# Fitting a helical minibinder to a VOC domain-containing protein

The binding site on this VOC domain-containing protein from Bacteroidota mixes hydrophobic strand surfaces with loops and helices rich in lysine and glutamate. A binder has to cover the greasy patches without stranding those charges away from water or a partner.

Target sequence: MRKIEHIGIAVKNLETSNQLFEKLLGTPAYKMEEVASEGVKTSFFMNGPNKIELLEATNPDSPIAKFLEKKGEGIHHIAFDVEDIVSEIARLKEEGFTVLNETPKKGADNKLVAFLHPKGTNGVLVELCQEIRE

Starting minibinder, 80 residues: SAEELEEEADEELKRNQAILMAEFEAAEKEVYKKAARGEISGSGEEVEKEIRRLYLAFTLRLPDAILDIEDELEEKKAAQ

Modelled complex:
């Protein structure tokens, strides 16, 4: 693990939580996006090299609405930036973690990705991401 | 046994992750096809923005699948 790439946080209301995180971090959200197909609106904050992504459900069928109902507000997932995702998967398997996709796949932003089963990480979905370089 | 049910749930989650990832990959491929056909802007920025949106959708659905599988597991354990 090199750094936290981003943390996704499920919230009940973006307007309220944007104000809260602006006070907490000392800066406003730099971007807001809506994924209408998933019924989700997202606010993005920078904290040094790390991103904070607040996630609000825009309708009751959203995966975020389901998450809020079952888990309440809180961390939805954590993404870690890694130098070598293949080596990191092998190391994590040796340590006893369950990797959902042992062969890394290309995600967004020119990155390779893999996911850990949350049962081994205190119920938190962990994403690993490696920048595809040159 | 509870151990067998947990192993089945683990395998189900792996299958769900693979299916959801394949759906993202197919949608990503479709974005590149539309851009090549001129149906959407072929600019790298607009293509990357759409792919980020599709990837975000995938990352939202994976925890949703986890919650469903956890509910099913608890129901099965309670029925034993």
């Amino acid at each position: 693990m090199r750094k936290i790439e981003h943390i996704g946080i499920a919230v009940k209301n973006l307007e309220t939580s944007n104000q809260l995180f602006e006070k907490l971090l000392g800066t406003p959200a730099y971007k807001m996006e809506e994924v209408a197909s998933e019924g989700v609106k997202t606010s993005f904050f920078m904290n040094g090299p790390n991103k904070i992504e607040l996630l609000e459900a825009t309708n009751p069928d959203s995966p975020i609405a389901k998450f809020l109902e079952k888990k309440g507000e809180g961390i939805h997932h954590i993404a870690f930036d890694v130098e070598d995702i293949v080596s990191e998967i092998a190391r994590l398997k040796e340590e006893g973690f369950t990797v959902l996709n042992e062969t890394p796949k290309k995600g967004a932003d020119n990155k390779l990705v893999a996911f850990l089963h949350p049962k081994g990480t205190n119920g938190v979905l962990v994403e690993l991401c490696q920048e595809i370089r040159e | 046994s509870a151990e067998e049910l947990e192993e089945e749930a683990d395998e189900e989650l792996k299958r769900n992750q693979a299916i959801l990832m394949a759906e993202f990959e197919a949608a990503e491929k479709e974005v590149y096809k539309k851009a090549a056909r001129g149906e959407i802007s072929g600019s790298g920025e607009e293509v990357e923005k759409e792919i980020r949106r599709l990837y975000l959708a995938f990352t939202l659905r994976l925890p949703d699948a986890i919650l469903d599988i956890e509910d099913e597991l608890e129901e099965k354990k309670a029925a034993q």

All structures and outcomes were computed rather than measured, with each change judged by how the modelled interface scored. Every variant was made from the working design, the best so far, and compared with it. Residues belong to the binder unless identified as the target's.

## Variant 1: K14R+R53K

K14R+R53K was predicted to weaken binding greatly. Lys14 in the first helix had rested on target Leu100, and Arg53 in the second on target Val35. Both swaps preserved positive charge, yet the variant could not be placed reliably, and the contacts offered no explanation.

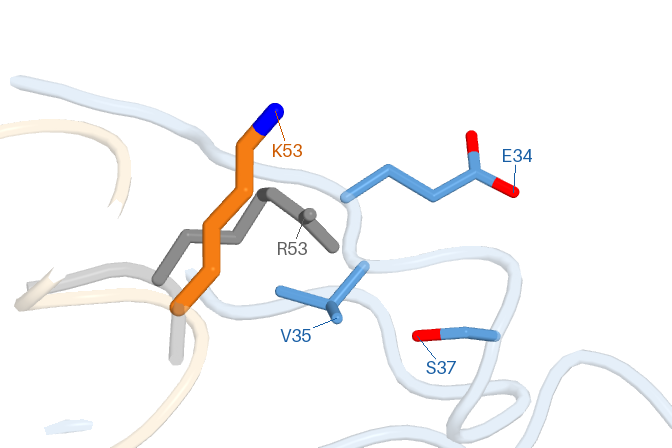
R53K near target Glu34, Val35 and Ser37, with the old side chain gray, the new one orange and target residues blue. Throughout, dashed lines are the polar contacts of just the one model drawn; the text goes by what most predictions agree on, which may be fewer bonds.

## Variant 2: D10V+M21F+D64S

With D10V+M21F+D64S, predicted binding improved, and this became the working design. Met21 had touched target Lys105, whereas Phe21 also reached target Lys106 and Val113. Val10 stayed against target His117 but gave up the aspartate's hydrogen bond there and its salt bridge to target Lys119. Ser64 replaced a salt bridge to target Lys66 with a hydrogen bond. Broader aromatic packing may have outweighed the lost charge pairs, though no mutation was tested alone.

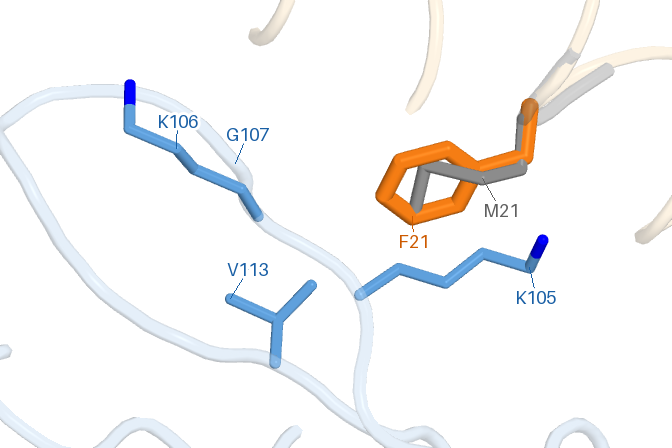
M21F beside target Lys105, Lys106, Gly107 and Val113.

## Variant 3: R52M+L62V+D71W

R52M+L62V+D71W was far inferior by the score, with no dependable binding geometry. Arg52 and Asp71 had formed salt bridges with target Asp109 and Lys70, while Leu62 lay on target Phe115 and Leu125. Removing both charges while shortening a hydrophobic side chain probably cost too much.

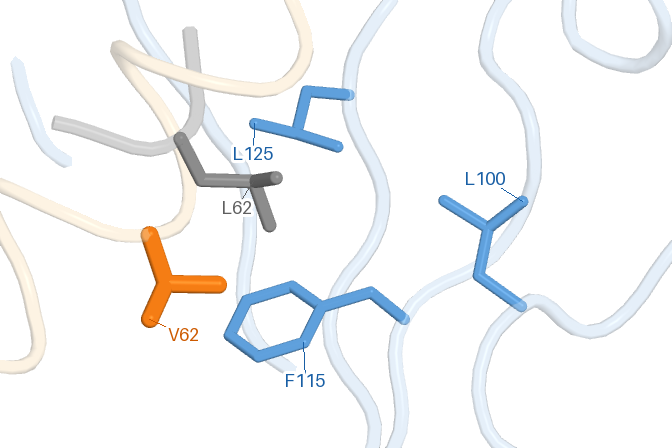
L62V near target Leu100, Phe115 and Leu125.

## Variant 4: Q17V+G42S

Q17V+G42S left predicted binding essentially unchanged and was not kept. Val17 still met target Leu100 but lost glutamine's hydrogen bond to target Asn101. Phe21 gained contact with target Asn101 and Phe115, perhaps compensating. Loop position 42 made no lasting contact in either form.

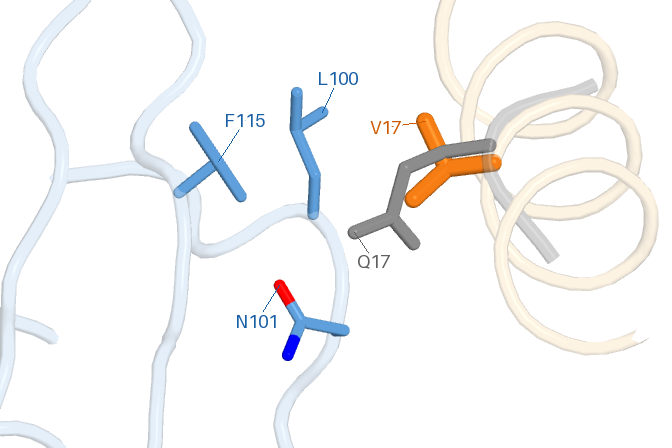
Q17V beside target Leu100, Asn101 and Phe115.

## Variant 5: F24M+I66M

F24M+I66M was expected to hurt binding badly. Phe24 had covered target Gly107, but Met24 only grazed target Lys106. Met66 retained isoleucine's contact with target Pro118. Glycine leaves backbone exposed for a flat ring to lie on, so losing the ring is a plausible cause, although I66M may have contributed.

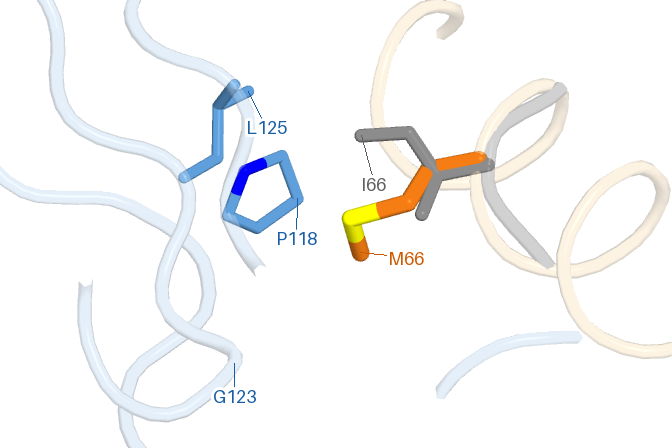
I66M near target Pro118, Gly123 and Leu125.

## Variant 6: Y55F+L60G

Predicted binding fell sharply with Y55F+L60G, and the binder's placement became uncertain. Tyr55 had nestled against target Gly107, Ala108 and Val113 while hydrogen-bonding to target Glu127. Leu60 had filled a patch including target Val40, Leu55 and Ile64. Glycine offers nothing to fill that space and destabilizes helices, making it the likelier culprit.

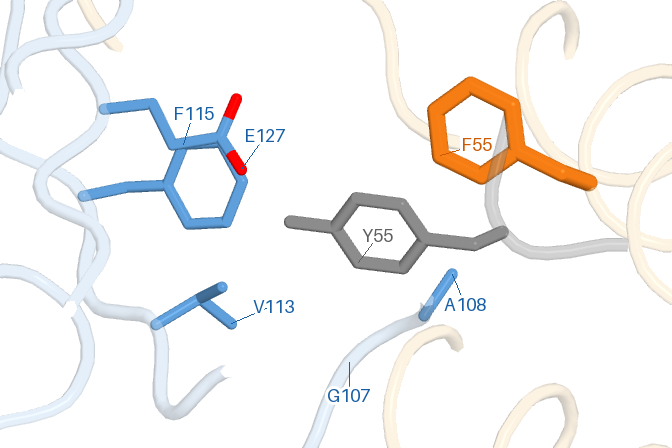
Y55F laid onto the earlier design's pose, near target Ala108, Val113 and Glu127.

## Variant 7: A36K+K49R+Y55H

A36K+K49R+Y55H greatly reduced predicted binding. Neither Lys36 nor Arg49 engaged the target steadily. His55 kept the hydrogen bond to target Glu127 and contact with target Ala108, but no longer covered target Gly107 or Val113. This suggested that the hydrogen bond could not substitute for a larger ring, though first-helix contacts also shifted.

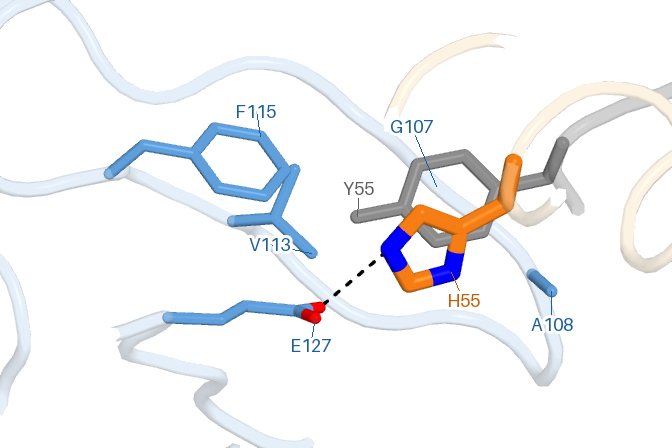
Y55H among target Gly107, Ala108, Val113 and Glu127.

## Variant 8: S64W+L67Q

S64W+L67Q was predicted to weaken binding severely and gave no trustworthy complex. Ser64 had hydrogen-bonded to target Lys66, and Leu67 had lain among target Lys66, Phe67, Lys70 and Lys71. Lysine stems are hydrophobic, so polar glutamine may have suited that patch poorly, while tryptophan may have crowded its neighbors.

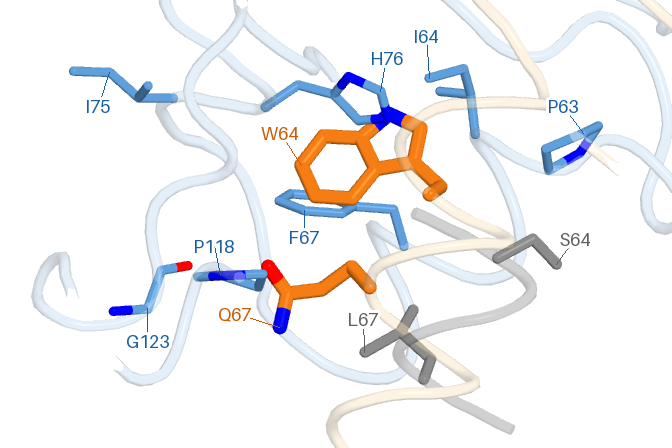
S64W+L67Q laid onto the earlier design's pose, near target Pro63, Phe67, His76 and Pro118.

## Variant 9: Q17I+E25L

Q17I+E25L was about level by the score and was set aside. Like valine, Ile17 touched target Leu100 but lost the hydrogen bond to target Asn101. Position 25 stayed peripheral, brushing target Lys106 instead of Lys105. A new salt bridge from Lys14 to target Glu102 may have helped offset the loss.

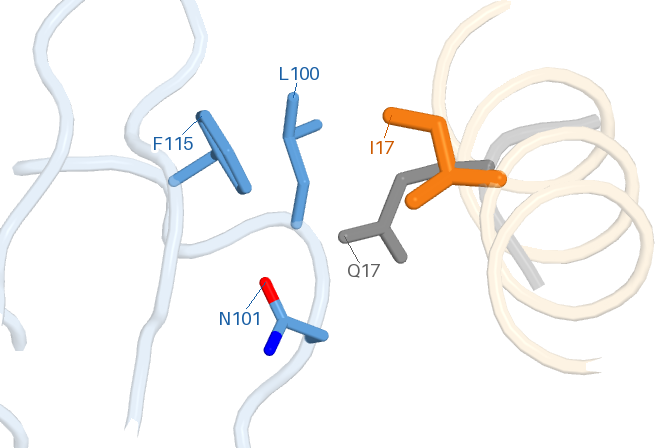
Q17I beside target Leu100, Asn101 and Phe115.

## Variant 10: I51S+E70A

I51S+E70A was expected to hurt binding. Ile51 had pressed against target Ala108, which the small, polar serine scarcely reached. Ala70 lost only a glancing contact with target Lys71. Reduced hydrophobic cover seemed the simplest explanation, although Glu6 also lost its salt bridge to target Lys119.

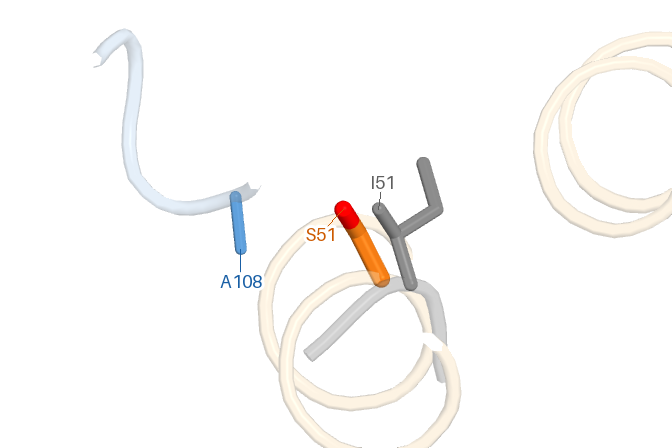
I51S beside target Ala108.

## Variant 11: A57P+L67I

A57P+L67I reduced predicted binding steeply, leaving no reliable pose. Ala57 had touched target Glu38 from the middle of the second helix, where proline would probably disrupt backbone hydrogen bonding. Isoleucine, branched close to the backbone, may also have fitted against target Phe67 less well than leucine.

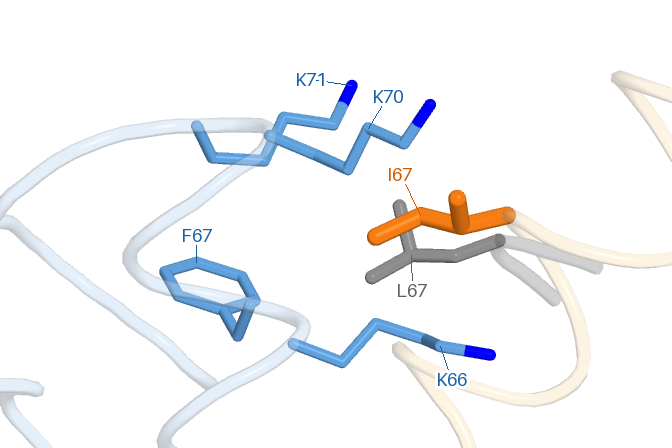
L67I among target Lys66, Phe67, Lys70 and Lys71.

## Variant 12: Y55W+L67F

Predicted binding held roughly steady with Y55W+L67F, so the working design stayed. Trp55 lost the hydrogen bond to target Glu127 but covered target Gly107, Ala108 and Val113 and reached target Phe115. The binder's Phe67 kept leucine's partners. Broad packing therefore appeared to matter more at position 55 than the hydrogen bond.

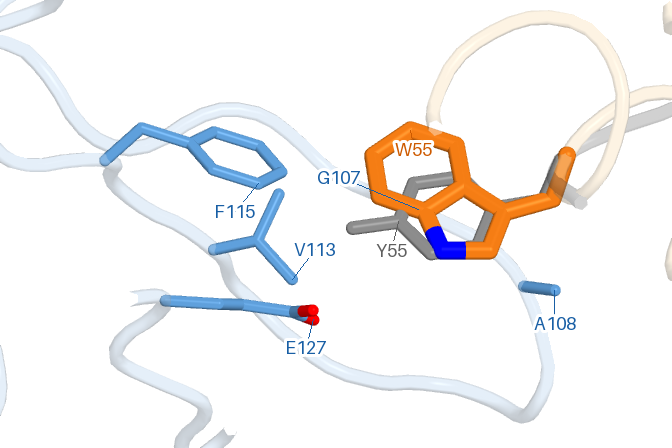
Y55W among target Gly107, Ala108, Val113, Phe115 and Glu127.

## Variant 13: Y55Q+F58Y

By the score, Y55Q+F58Y was far inferior, and its position on the target was unresolved. Glutamine removed the ring that had covered target Gly107 and Val113, while Tyr58 added a hydroxyl where Phe58 had met target Phe115. Both mutations plausibly brought unwelcome polarity to a hydrophobic surface.

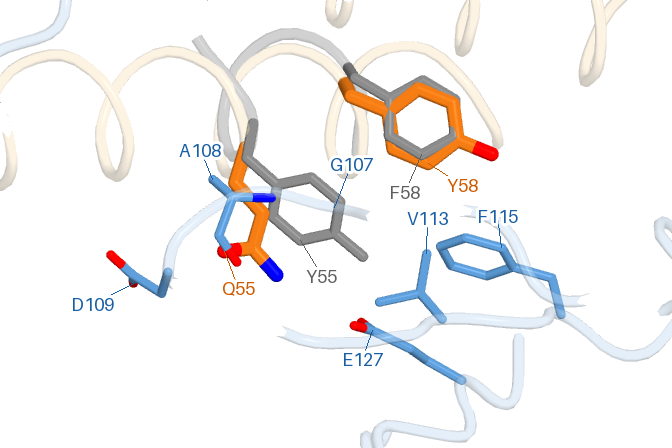
Y55Q+F58Y near target Ala108, Val113, Phe115 and Glu127.

## Variant 14: E6D+L60F+L67Q

E6D+L60F+L67Q was expected to hurt greatly, and no convincing complex emerged. Aspartate shortened the side chain that had paired with target Lys119. Phenylalanine may have overfilled leucine's place by target Val40 and Ile64. Glutamine again replaced a hydrophobic contact with target Phe67, but its share of the damage could not be separated.

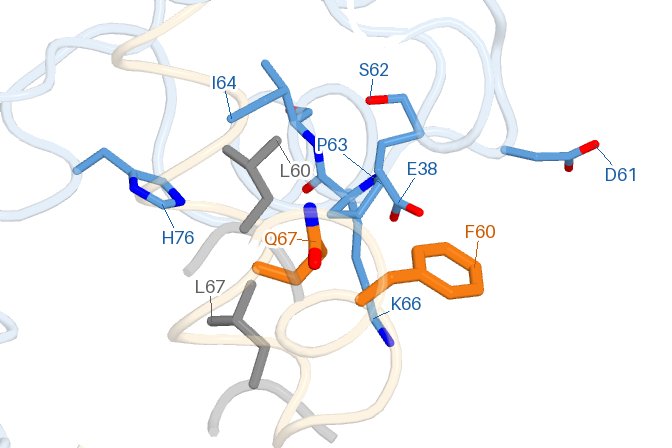
L60F+L67Q laid onto the earlier design's pose, near target Glu38, Pro63, Ile64 and Lys66.

## Variant 15: K14R+R53K

K14R+R53K, now made alongside D10V+M21F+D64S, was predicted to strengthen binding and was carried forward. Arg14 stayed on target Leu100 and added a hydrogen bond to the backbone of target Val99 and a salt bridge to target Glu102. Arginine's broad guanidinium group suits such multiple partners. Lys53 settled against target Val35, which Arg53 had only brushed in the working design.

The same pair had fared very poorly in the starting sequence, so its predicted effect apparently depended on the surrounding mutations.

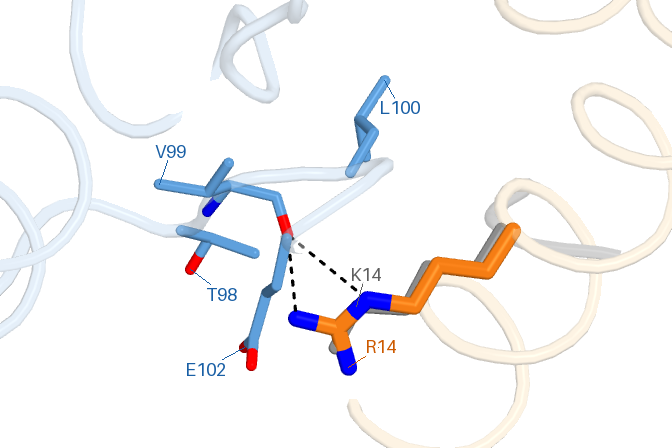
K14R beside target Thr98, Val99, Leu100 and Glu102.

## Variant 16: L13I+A65M

L13I+A65M was superior by the score and joined the working design. Ile13 kept leucine's contacts with target Leu100 and His117, and position 65 had no steady partner before or after, so neither site explained the gain. The effect may have been indirect: Glu70 gained a hydrogen bond to target His117, and the binder's Pro63 met target Phe67.

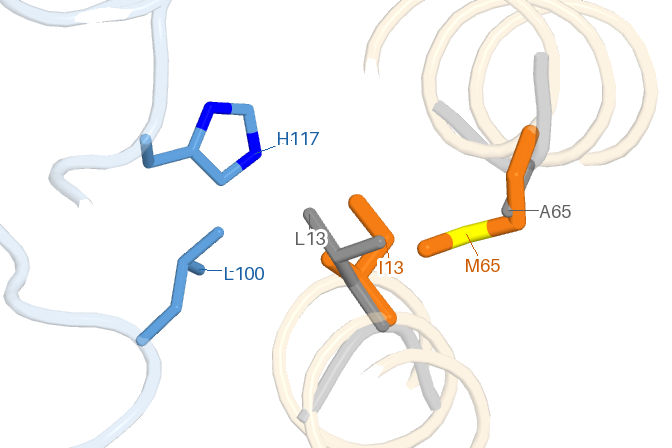
L13I+A65M with target Leu100 and His117.

## Variant 17: Q17L+L67M

Q17L+L67M improved predicted binding, and both mutations were retained. Leu17 gave up the hydrogen bond to target Asn101 but packed against both that residue and target Leu100, unlike valine or isoleucine earlier. Met67 stayed on target Lys70 and Lys71 and recovered contact with target Phe67, which Leu67 had by then lost. Better hydrophobic fit at either site could account for the gain.

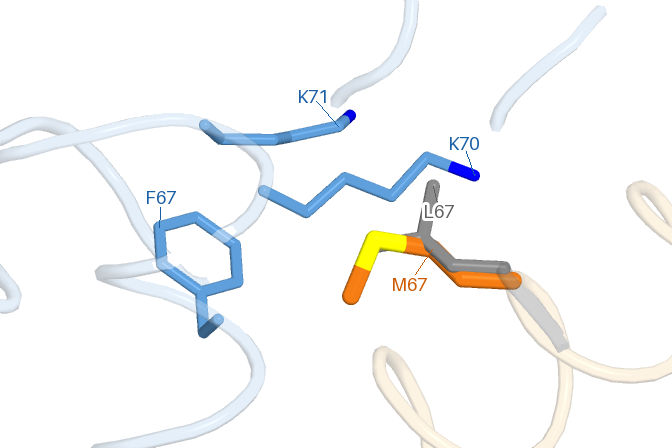
L67M beside target Phe67, Lys70 and Lys71.

## Variant 18: G44K+K49R+P63G

G44K+K49R+P63G was expected to help and became the working design. Arg49 lay against target Glu33, which lysine had hardly reached, while position 44 remained without a steady partner. The binder's Pro63 had contacted target Phe67, His76 and Leu125, whereas Gly63 only skimmed the latter two. Removing a mid-helix proline may have relieved strain, and Lys44 may have steadied the helix, but neither effect was isolated.

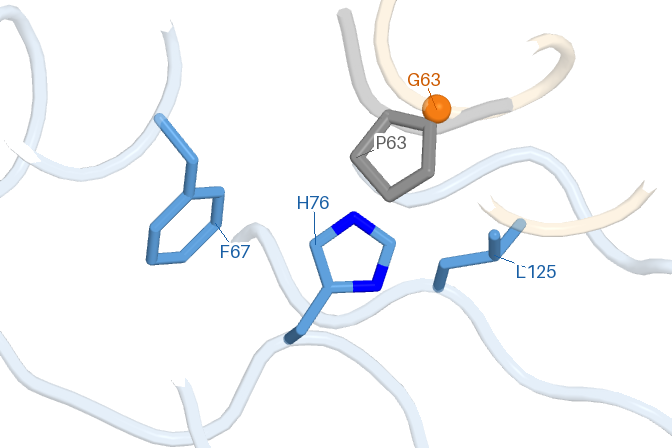
P63G near target Phe67, His76 and Leu125.

## The resulting design

Variant 18 was the best overall, with predicted binding far stronger than at the start. It carried D10V+L13I+K14R+Q17L+M21F+G44K+K49R+R53K+P63G+D64S+A65M+L67M.

Final sequence: SAEELEEEAVEEIRRNLAILFAEFEAAEKEVYKKAARGEISGSKEEVEREIRKLYLAFTLRLGSMIMDIEDELEEKKAAQ

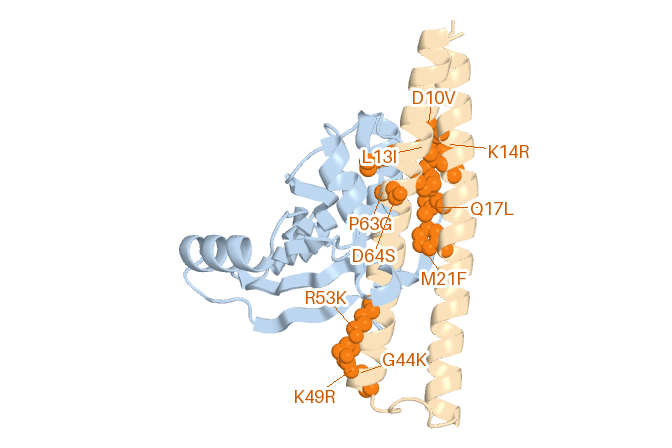
The final complex, with the target pale blue, the binder pale orange and side chains that differ from the start as orange spheres.

## What this target wants from a binder

The predictions favored an aromatic center, with Phe21, Phe24, Tyr55 and Phe58 covering the target's Lys105 to Ala108 stretch, Val113 and Phe115. Position 55 appeared to need a large ring, with tryptophan tolerated. Around this center they favored aliphatic side chains: Ile13 and Leu17 on target Leu100, Ile51 on target Ala108, Leu60 by target Val40 and Ile64, Leu62 on target Leu125, and Met67 by target Phe67.

At the edges, the favored design paired opposite charges, with Arg14, Arg52 and Arg61 meeting target Glu102, Asp109 and Glu38, and Asp68, Glu70 and Asp71 meeting target Lys66, Lys119 and Lys70.

The predictions disfavored variants that shrank the side chains at 24, 51, 55 or 62, resized Leu60, or introduced proline at 57, tryptophan at 64 or glutamine at 67. Because mutations always came in groups, and one pair reversed its outcome in a new background, these preferences are inferences that may shift with the rest of the sequence.